The target is a ThiS family protein from Flavobacteriales.

Target sequence: MEISYFGEIAEKTNKTSENLQEISDVNSLITFLKITYHLNESDFQIAVNHSIIEISEEKNLEEIDEIAVLSAFAGG

Starting nanobody (VHH), numbered sequentially rather than by an antibody scheme: QVQLQESGGGLVQPGGSLRLSCAASGSISSIDAIGWYRQAPGKQREPVAISLTEDFLVYAEPVKGRFTISRDNAQNKVYLQMNSLKPEDTAVYYCWLEISRPYEDSWGQGTQVTVSS

A model of the two together, with the target as the first chain:
């Protein structure tokens, strides 16, 4: 599946996108981002098919899903 | 330095509509993302709608289908059209943007939206 990176996240990953084959759900994607790019969960948020996903939401990801990773800012 | 000024907030009945505006000024030659966050009393600030590019828009689930973000790059403005408003939409709404080189973000002062009969 293709993951698109935006804003500061694109800078931190040094990529605008990448293809990942072994990611099947949002939690696996979060783990990949934390391990591979040393991101904190508080630094990013994920949108699937144009919907911003809450961290507590378990969601399966499919090859056709549009996945975006963008900056998150402290919600107060 | 980028400065943001929100307007359009107010008191509205459930089911009503409001349109928020945000004017950006200063050195804004390379806006990456622009959008809206909100904060209800006693809650954390949360995303509402973000324009990641001119053509790639994302929304929080509770507002998807009811709110529409749009931007006018010629005037350096972003709008949030809020339809079918509910009491749970009551919050201070903040305009937000992120610029590149160097990466930094800016916040507006906030505009109060109150949905109540």
């Amino acid at each position: 599946m293709e993951i698109s990176y935006f804003g500061e996240i694109a800078e931190k990953t040094n990529k605008t996108s990448e293809n990942l084959q072994e990611i099947s759900d949002v939690n696996s994607l979060i783990t990949f981002l934390k391990i591979t790019y040393h991101l904190n969960e508080s630094d990013f948020q994920i949108a699937v098919n144009h919907s911003i996903i809450e961290i507590s939401e378990e969601k399966n990801l499919e090859e056709i899903d549009e996945i975006a990773v963008l900056s998150a800012f402290a919600g107060g | 330095q980028v400065q943001l000024q929100e307007s359009g907030g107010g008191l509205v009945q459930p089911g009503g509509s409001l349109r928020l505006s945000c004017a950006a000024s200063g050195s804004i030659s390379s806006i990456d993302a622009i959008g809206w966050y909100r904060q209800a009393p006693g809650k954390q600030r949360e995303p509402v709608a973000i324009s990641l590019t001119e053509d790639f828009l994302v929304y929080a689930e509770p507002v998807k289908g009811r709110f529409t973000i749009s931007r006018d790059n010629a005037q350096n403005k972003v709008y949030l059209q809020m339809n079918s408003l509910k009491p749970e939409d009551t919050a201070v709404y903040y305009c937000w943007l992120e610029i590149s080189r160097p990466y930094e973000d800016s916040w507006g002062q906030g505009t109060q939206v109150t949905v109540s009969s």

All structures here are predicted, and every statement about binding is computed from their interfaces rather than measured.

## Round 1

With Y59F + E98G, predicted binding is weaker than for the starting design. The binder's Phe59 keeps the backbone hydrogen bonds to target His50 and Ile52. In CDR3, Gly98 removes a negative charge near target Glu8 but gives up a hydrogen bond to target Ser71, and framework Tyr37 loses its bond to target Gln45. These losses may outweigh the relief of repulsion. The starting design remains the running best.

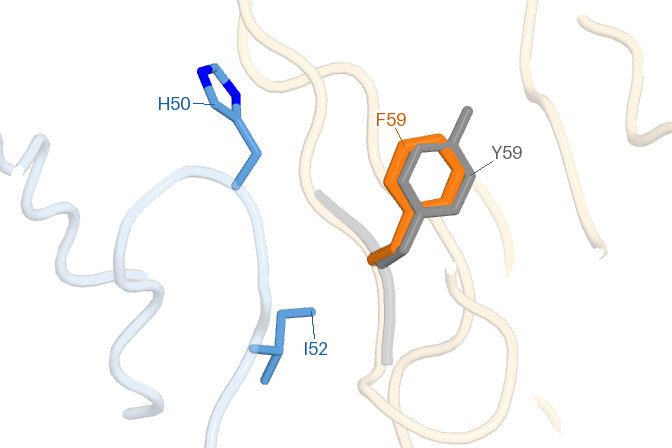
Y59F beside target His50 and Ile52, with the old side chain in gray, the new one in orange and target residues in blue. Here and below, any dashes link polar atoms that lie close in one sampled model; a bond that most other predictions lack is treated as absent in the text.

## Round 2

L52I + F56T + Y59R + E98Q is predicted to be severely damaging and is discarded. The variant cannot be placed reliably on the target, so its contacts are unknown. Beforehand, the binder's Leu52 and Phe56 both lie against target Phe6. Disturbing that hydrophobic cluster is a plausible cause, although no single mutation can be blamed.

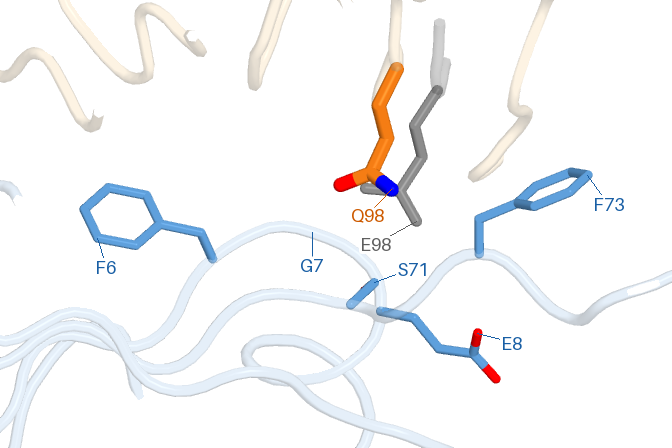
E98Q, shown with target Phe6, Glu8, Ser71 and Phe73.

## Round 3

Y103F + D105P is predicted to stabilize the complex and becomes the running best. The binder's Phe103 still covers target Gly7, Glu8 and Glu11, while Pro105 replaces a carboxylate beside target Phe73 with a nonpolar ring, probably a better partner for an aromatic group. Binder Arg101 gains a salt bridge to target Glu11, although Glu98 loses its bond to target Ser71.

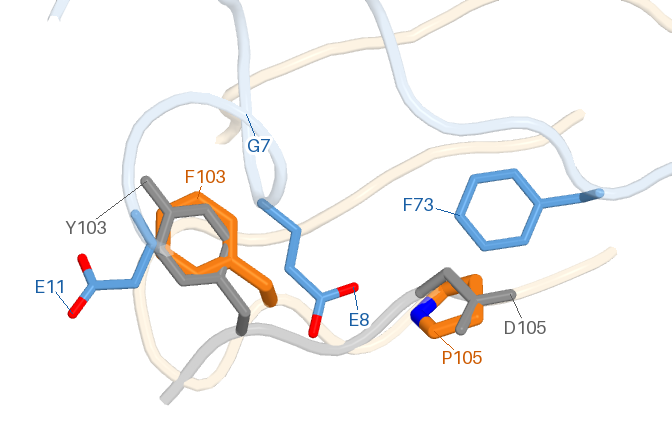
Y103F + D105P with target Gly7, Glu8, Glu11 and Phe73.

## Round 4

Predicted binding is essentially unchanged by R101P + F103Y, and the running best stands. The binder's Pro101 cannot form the salt bridge to target Glu11, but the restored hydroxyl of Tyr103 hydrogen bonds to that same glutamate. One polar interaction may compensate for the other.

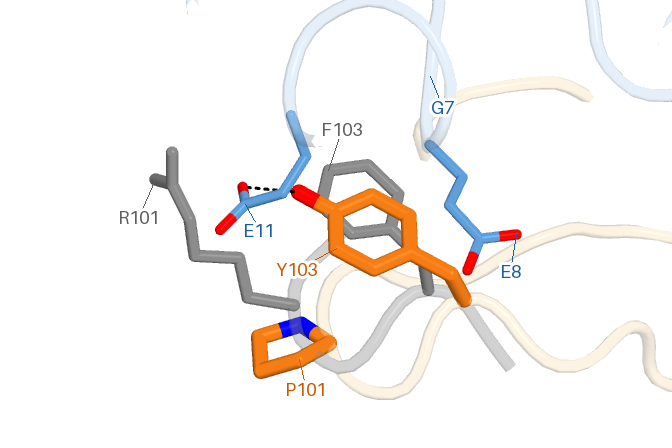
R101P + F103Y near target Gly7, Glu8 and Glu11.

## Round 5

The pair F56Y + F103Y is predicted to be advantageous and is carried forward. In CDR2, Tyr56 preserves the ring's contacts with target Phe6, His50 and Ala68. Binder Tyr103 again bonds to target Glu11, now with Arg101 still present, and framework Arg45 reaches target Gly76. Having both partners for the glutamate may help, though the effects of the two new hydroxyls are not separated.

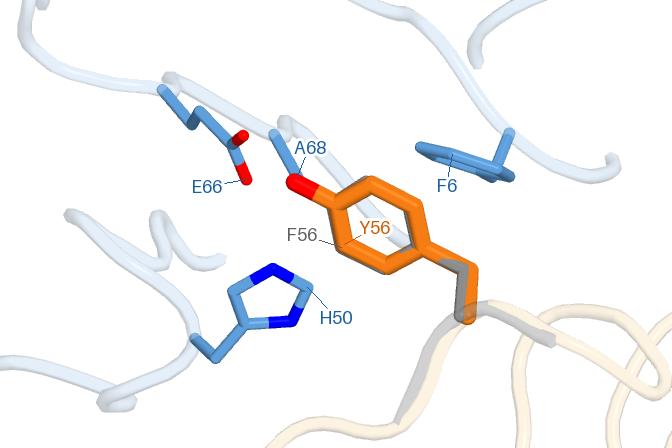
F56Y among target Phe6, His50, Glu66 and Ala68.

## Round 6

After L52F + L57S + E98Y + R101K, predicted binding is much weaker, and the set is dropped. The binder's Phe52 and Ser57 retain their predecessors' contacts, and Tyr98 rests against target Glu8, but Lys101 only grazes target Glu11 where arginine formed a salt bridge. Binder Thr53 also leaves target Phe6, and Tyr37 loses its bond to target Gln45, so the cost may be spread across the interface.

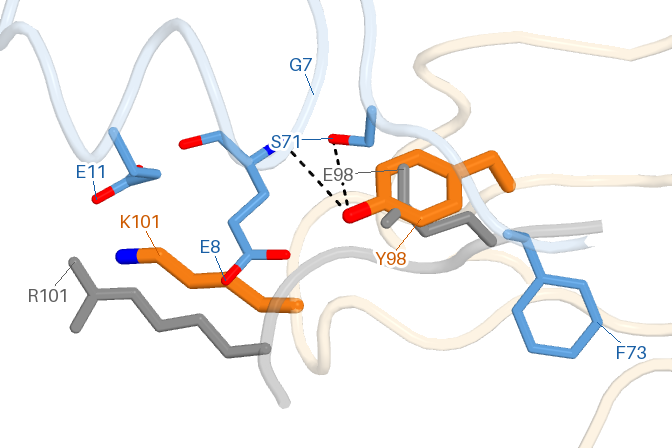
E98Y + R101K with target Glu8, Glu11, Ser71 and Phe73.

## Round 7

L57M + E98R + Y103F + P105E is predicted to destabilize the complex and is not kept. The binder's Met57 maintains the backbone bond to target His50, and Arg98 removes the like charge near target Glu8 without forming a salt bridge. Glu105 trades target Phe73 for contact and a hydrogen bond with neighboring Ala74. This may not repay the hydrogen bonds lost at binder positions 103 and 37.

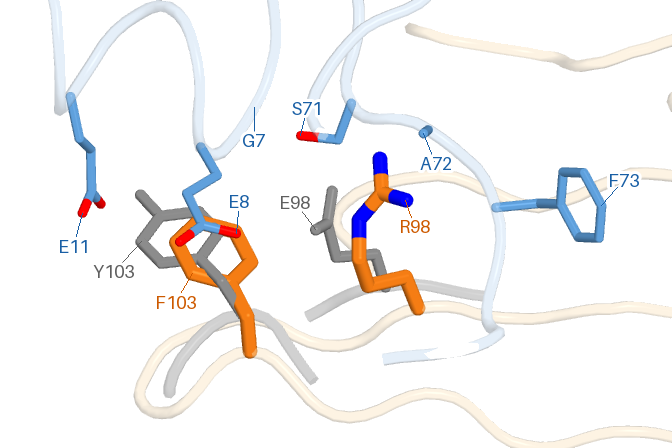
E98R + Y103F with target Glu8, Glu11, Ser71 and Ala72.

## Round 8

Y59G + E98D is predicted to be damaging, leaving the running best in place. The binder's Gly59 still pairs with the backbone of target His50 and Ile52, but its flexibility may make that pairing more costly. The shorter Asp98 only brushes target Ser71, and framework Lys64 loses its hydrogen bond to the backbone of target Asn49.

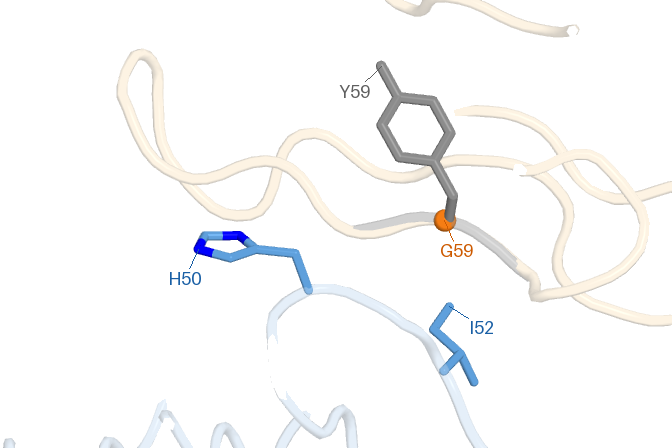
Y59G alongside target His50 and Ile52.

## Round 9

Predicted binding is weaker with T53D + V58I, and neither mutation is retained. The binder's Ile58 keeps valine's contacts with target Ala47, His50 and Ile52 and extends to Leu70. Asp53, however, largely withdraws from target Phe6. A carboxylate is probably a poor neighbor for that ring, although the added bulk at binder position 58 could also contribute.

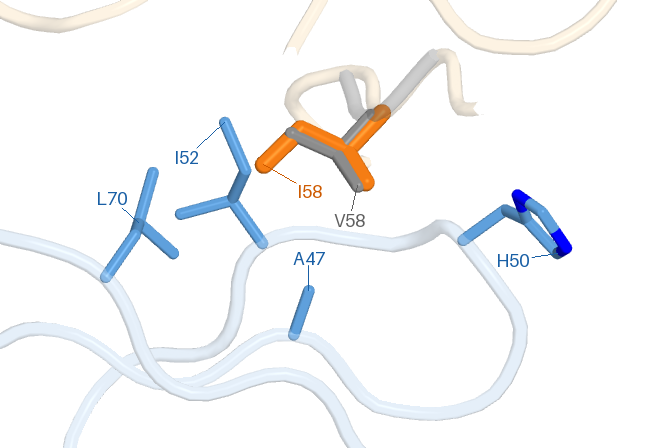
V58I among target Ala47, His50, Ile52 and Leu70.

## Round 10

The CDR3 mutations W96Y + S100P + R101P + P102T give stronger predicted binding and a new running best. Binder Tyr96 stays against target Phe73, now joined by Glu98 and by Tyr37, which also hydrogen bonds to that residue's backbone. The repulsion at target Glu8 disappears, as do the salt bridge and hydrogen bond to target Glu11. The new prolines make no lasting contact and Thr102 makes very little, so any contribution from them probably comes through the shape of the loop.

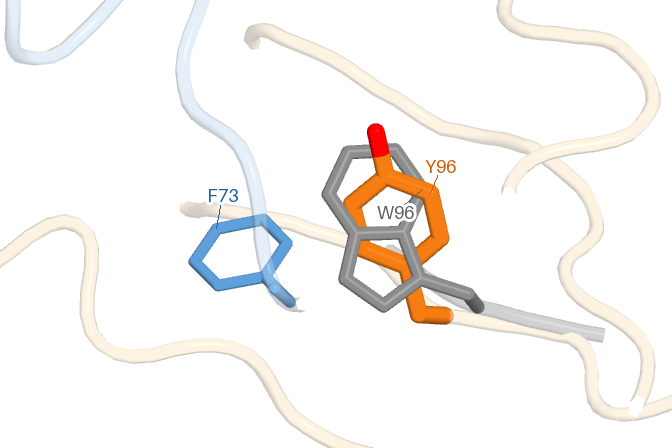
W96Y next to target Phe73.

## Round 11

Y59L + P105M is predicted to be tolerated, with no gain to displace the running best. The binder's Leu59 preserves the backbone bonds to target His50 and Ile52, which do not require an aromatic side chain. Met105 spreads over target Ser71, Ala72 and Phe73, while binder Tyr96 and Glu98 lose contact with that ring, suggesting that packing is merely redistributed.

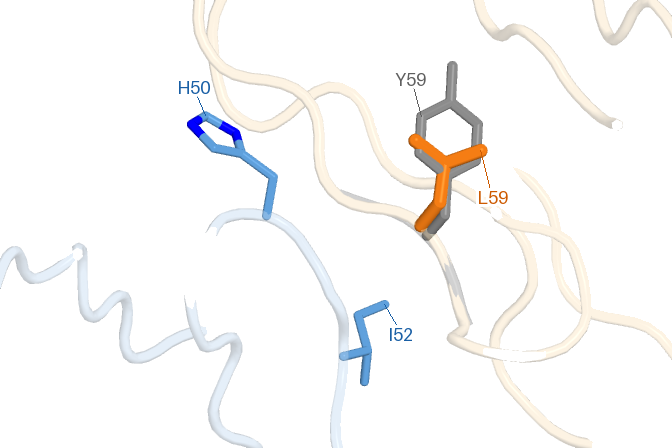
Y59L beside target His50 and Ile52.

## Round 12

With Y56F + Y96W + T102P + P105E, predicted binding is weaker, and the variant is set aside. The binder's Phe56 and Glu105 keep the existing contacts, but Trp96 and Pro102 make no steady ones, and Tyr37 loses its bond to the backbone of target Phe73. Binder Glu98 regains its bond to target Ser71 while returning close to target Glu8. A looser hold on the target's Phe73 and renewed repulsion could both matter.

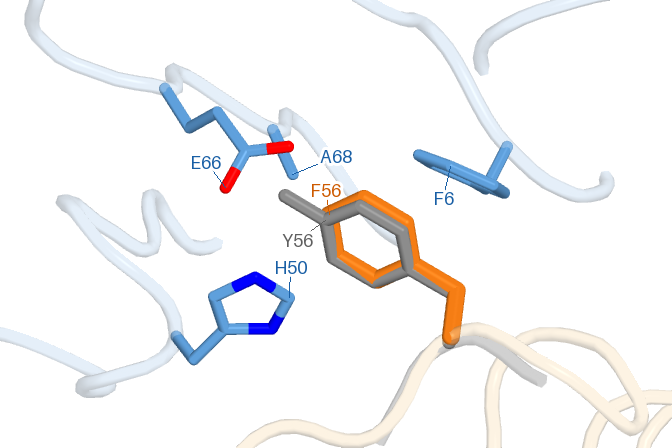
Y56F with target Phe6, His50, Glu66 and Ala68.

## Round 13

D55S + E98T is predicted to stabilize the complex, and both mutations enter the running best. Binder position 55 has no persistent contact before or after, Thr98 lies against target Phe73 as glutamate did, and framework Arg45 picks up target Gly75. The contacts explain little. Removing two negative charges may suit a site that carries several glutamates.

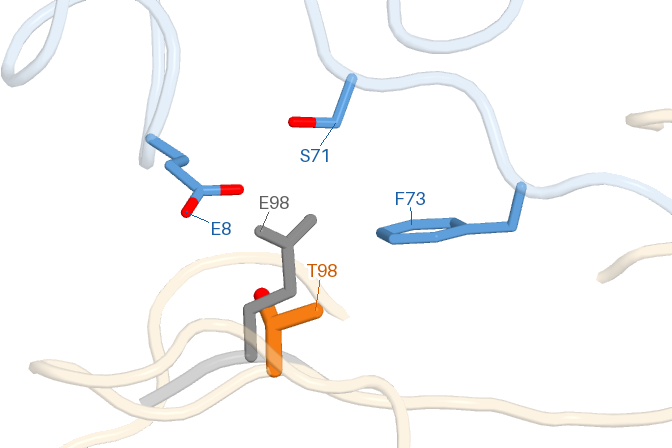
E98T near target Glu8, Ser71 and Phe73.

## Round 14

The combination Y56G + V58I + Y59F + T102W is predicted to be highly damaging and is rejected. The binder's Gly56 abandons target Phe6, His50 and Ala68, and Thr53 also slips off target Phe6. Meanwhile, Ile58 adds target Leu70, Phe59 keeps its backbone bonds, and Trp102 remains peripheral. The missing ring at position 56 is the likeliest cause, though it is not tested alone.

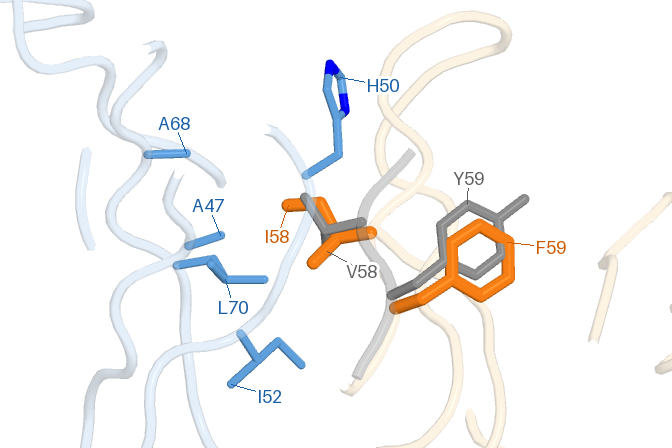
V58I + Y59F with target Ala47, His50, Ile52, Ala68 and Leu70.

## Round 15

Predicted binding is far weaker for V58W + Y59S, so the running best is unchanged. The binder shifts on the target: Trp58 leaves target Ala47 and His50 to lie against Ile52 and Phe73, Ser59 loses the backbone pairing, and Tyr37 changes hydrogen bond partners. Since even glycine at position 59 preserves that pairing, the more likely explanation is that tryptophan is too large for valine's place.

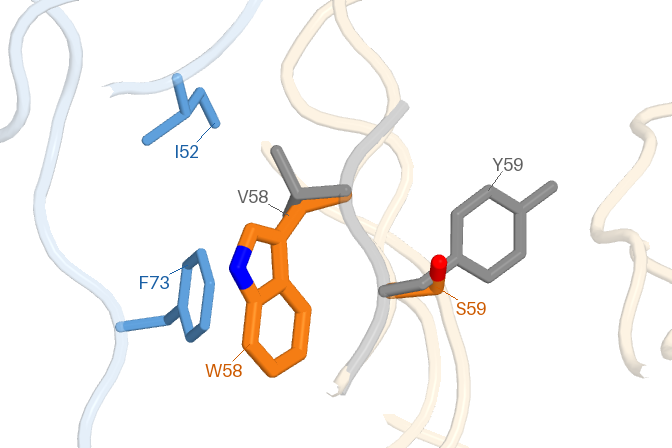
V58W + Y59S with target Ile52 and Phe73, the old binder superimposed on the new pose.

## Round 16

D32I + Y59W is predicted to destabilize the complex and is not adopted. In CDR1, Ile32 scarcely reaches target Gly7, like the aspartate before it. Binder Trp59 retains the backbone bonds and adds contact with target His50. No interaction is visibly lost, so the contacts do not account for this result.

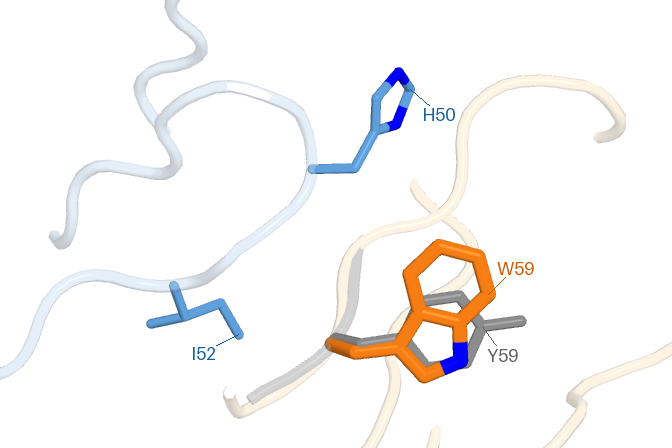
Y59W alongside target His50 and Ile52.

## Round 17

D32E + Y56I + L57P + Y103F yields weaker predicted binding and is also left behind. The binder's Glu32 gains a hydrogen bond to the backbone of target Gly7, and Phe103 holds tyrosine's contacts. However, Ile56 no longer reaches target Phe6 or Ala68, and Pro57, which lacks an amide hydrogen and constrains the chain, loses the backbone bond to target His50. The CDR2 losses appear to outweigh the CDR1 gain.

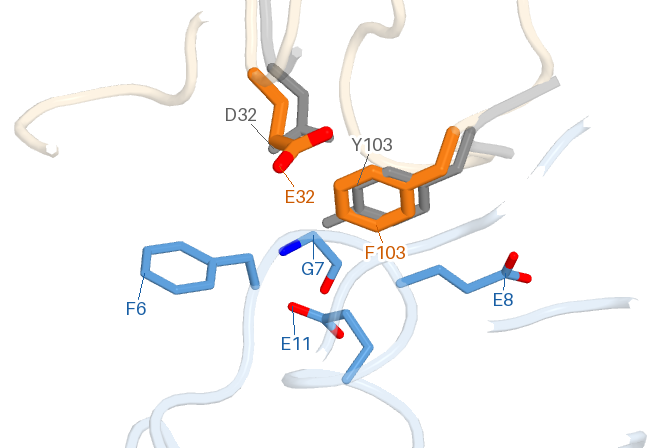
D32E + Y103F with target Phe6, Gly7, Glu8 and Glu11.

## Round 18

T53A + Y103S is predicted to be damaging, and the running best holds. The binder's Ala53 falls short of target Phe6, while Ser103 touches target Glu8 but no longer Gly7 or Glu11. Both smaller side chains cover less of the target, which probably explains the decline.

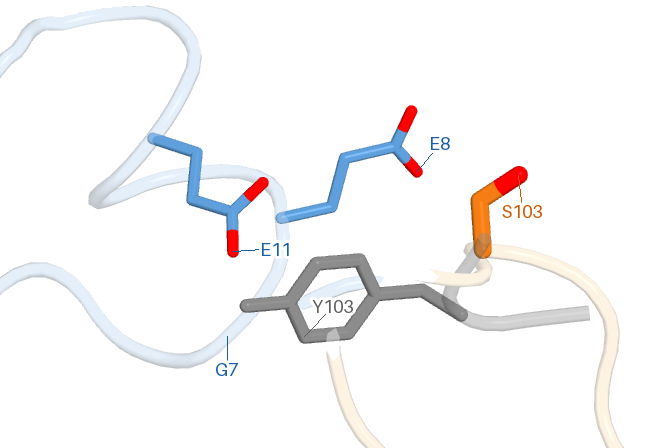
Y103S near target Gly7, Glu8 and Glu11.

## Round 19

L52E + T53S + Y56R + Y103F is predicted to destabilize the complex greatly and is discarded. The binder's Glu52 loses target Leu70, Ser53 loses target Phe6, and Arg56 loses target His50 and Ala68, whereas Phe103 keeps its contacts. Charged side chains now adjoin target Phe6, where the cost of shedding their water is probably poorly repaid.

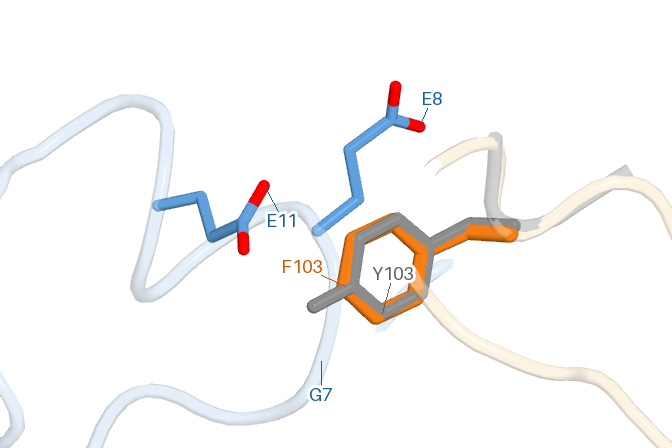
Y103F beside target Gly7, Glu8 and Glu11.

## The final design and what the predictions favor

The overall best is the design from round 13, whose predicted binding is far stronger than that of the start. It carries D55S + F56Y + W96Y + E98T + S100P + R101P + P102T + D105P.

Final sequence: QVQLQESGGGLVQPGGSLRLSCAASGSISSIDAIGWYRQAPGKQREPVAISLTESYLVYAEPVKGRFTISRDNAQNKVYLQMNSLKPEDTAVYYCYLTIPPTYEPSWGQGTQVTVSS

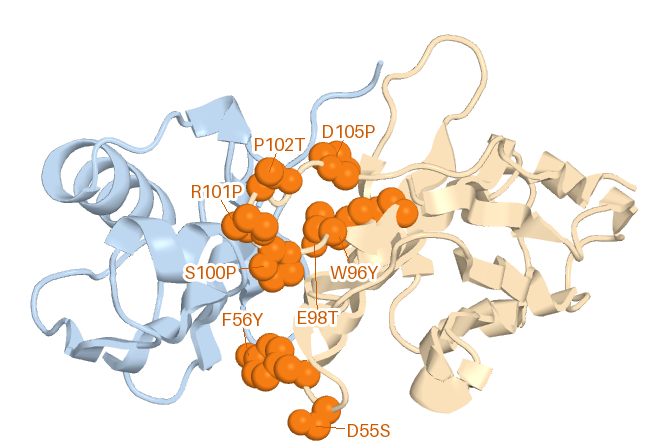
The final complex, with the target in pale blue, the binder in pale orange and side chains that differ from the start as orange spheres.

The predictions favor uncharged CDR2 side chains over target Phe6, Ala68 and Leu70: leucine at binder position 52, threonine at 53 and an aromatic ring at 56. Beside them, a compact Val58 fits against target Ala47, His50 and Ile52, while binder positions 57 and 59 hydrogen bond through the backbone, supported by framework Pro47 and Lys64. Several side chains at 59 preserve the pairing, but among the replacements only leucine appears in a variant predicted to be tolerated.

Around target Phe73, the favored arrangement combines the binder's Tyr96, Thr98 and Pro105 with framework Tyr37 and Trp107, and Tyr37 also bonds to target Gln45. An aromatic residue at binder position 103 covers target Gly7, Glu8 and Glu11, whereas a salt bridge to the last is dispensable.

Because the mutations come in groups, these preferences remain inferences. On balance, the predictions favor fewer acidic residues across binder positions 55, 98 and 105, and they disfavor charges against target Phe6, small side chains at 56 or 103, proline at 57 and a bulky residue at 58.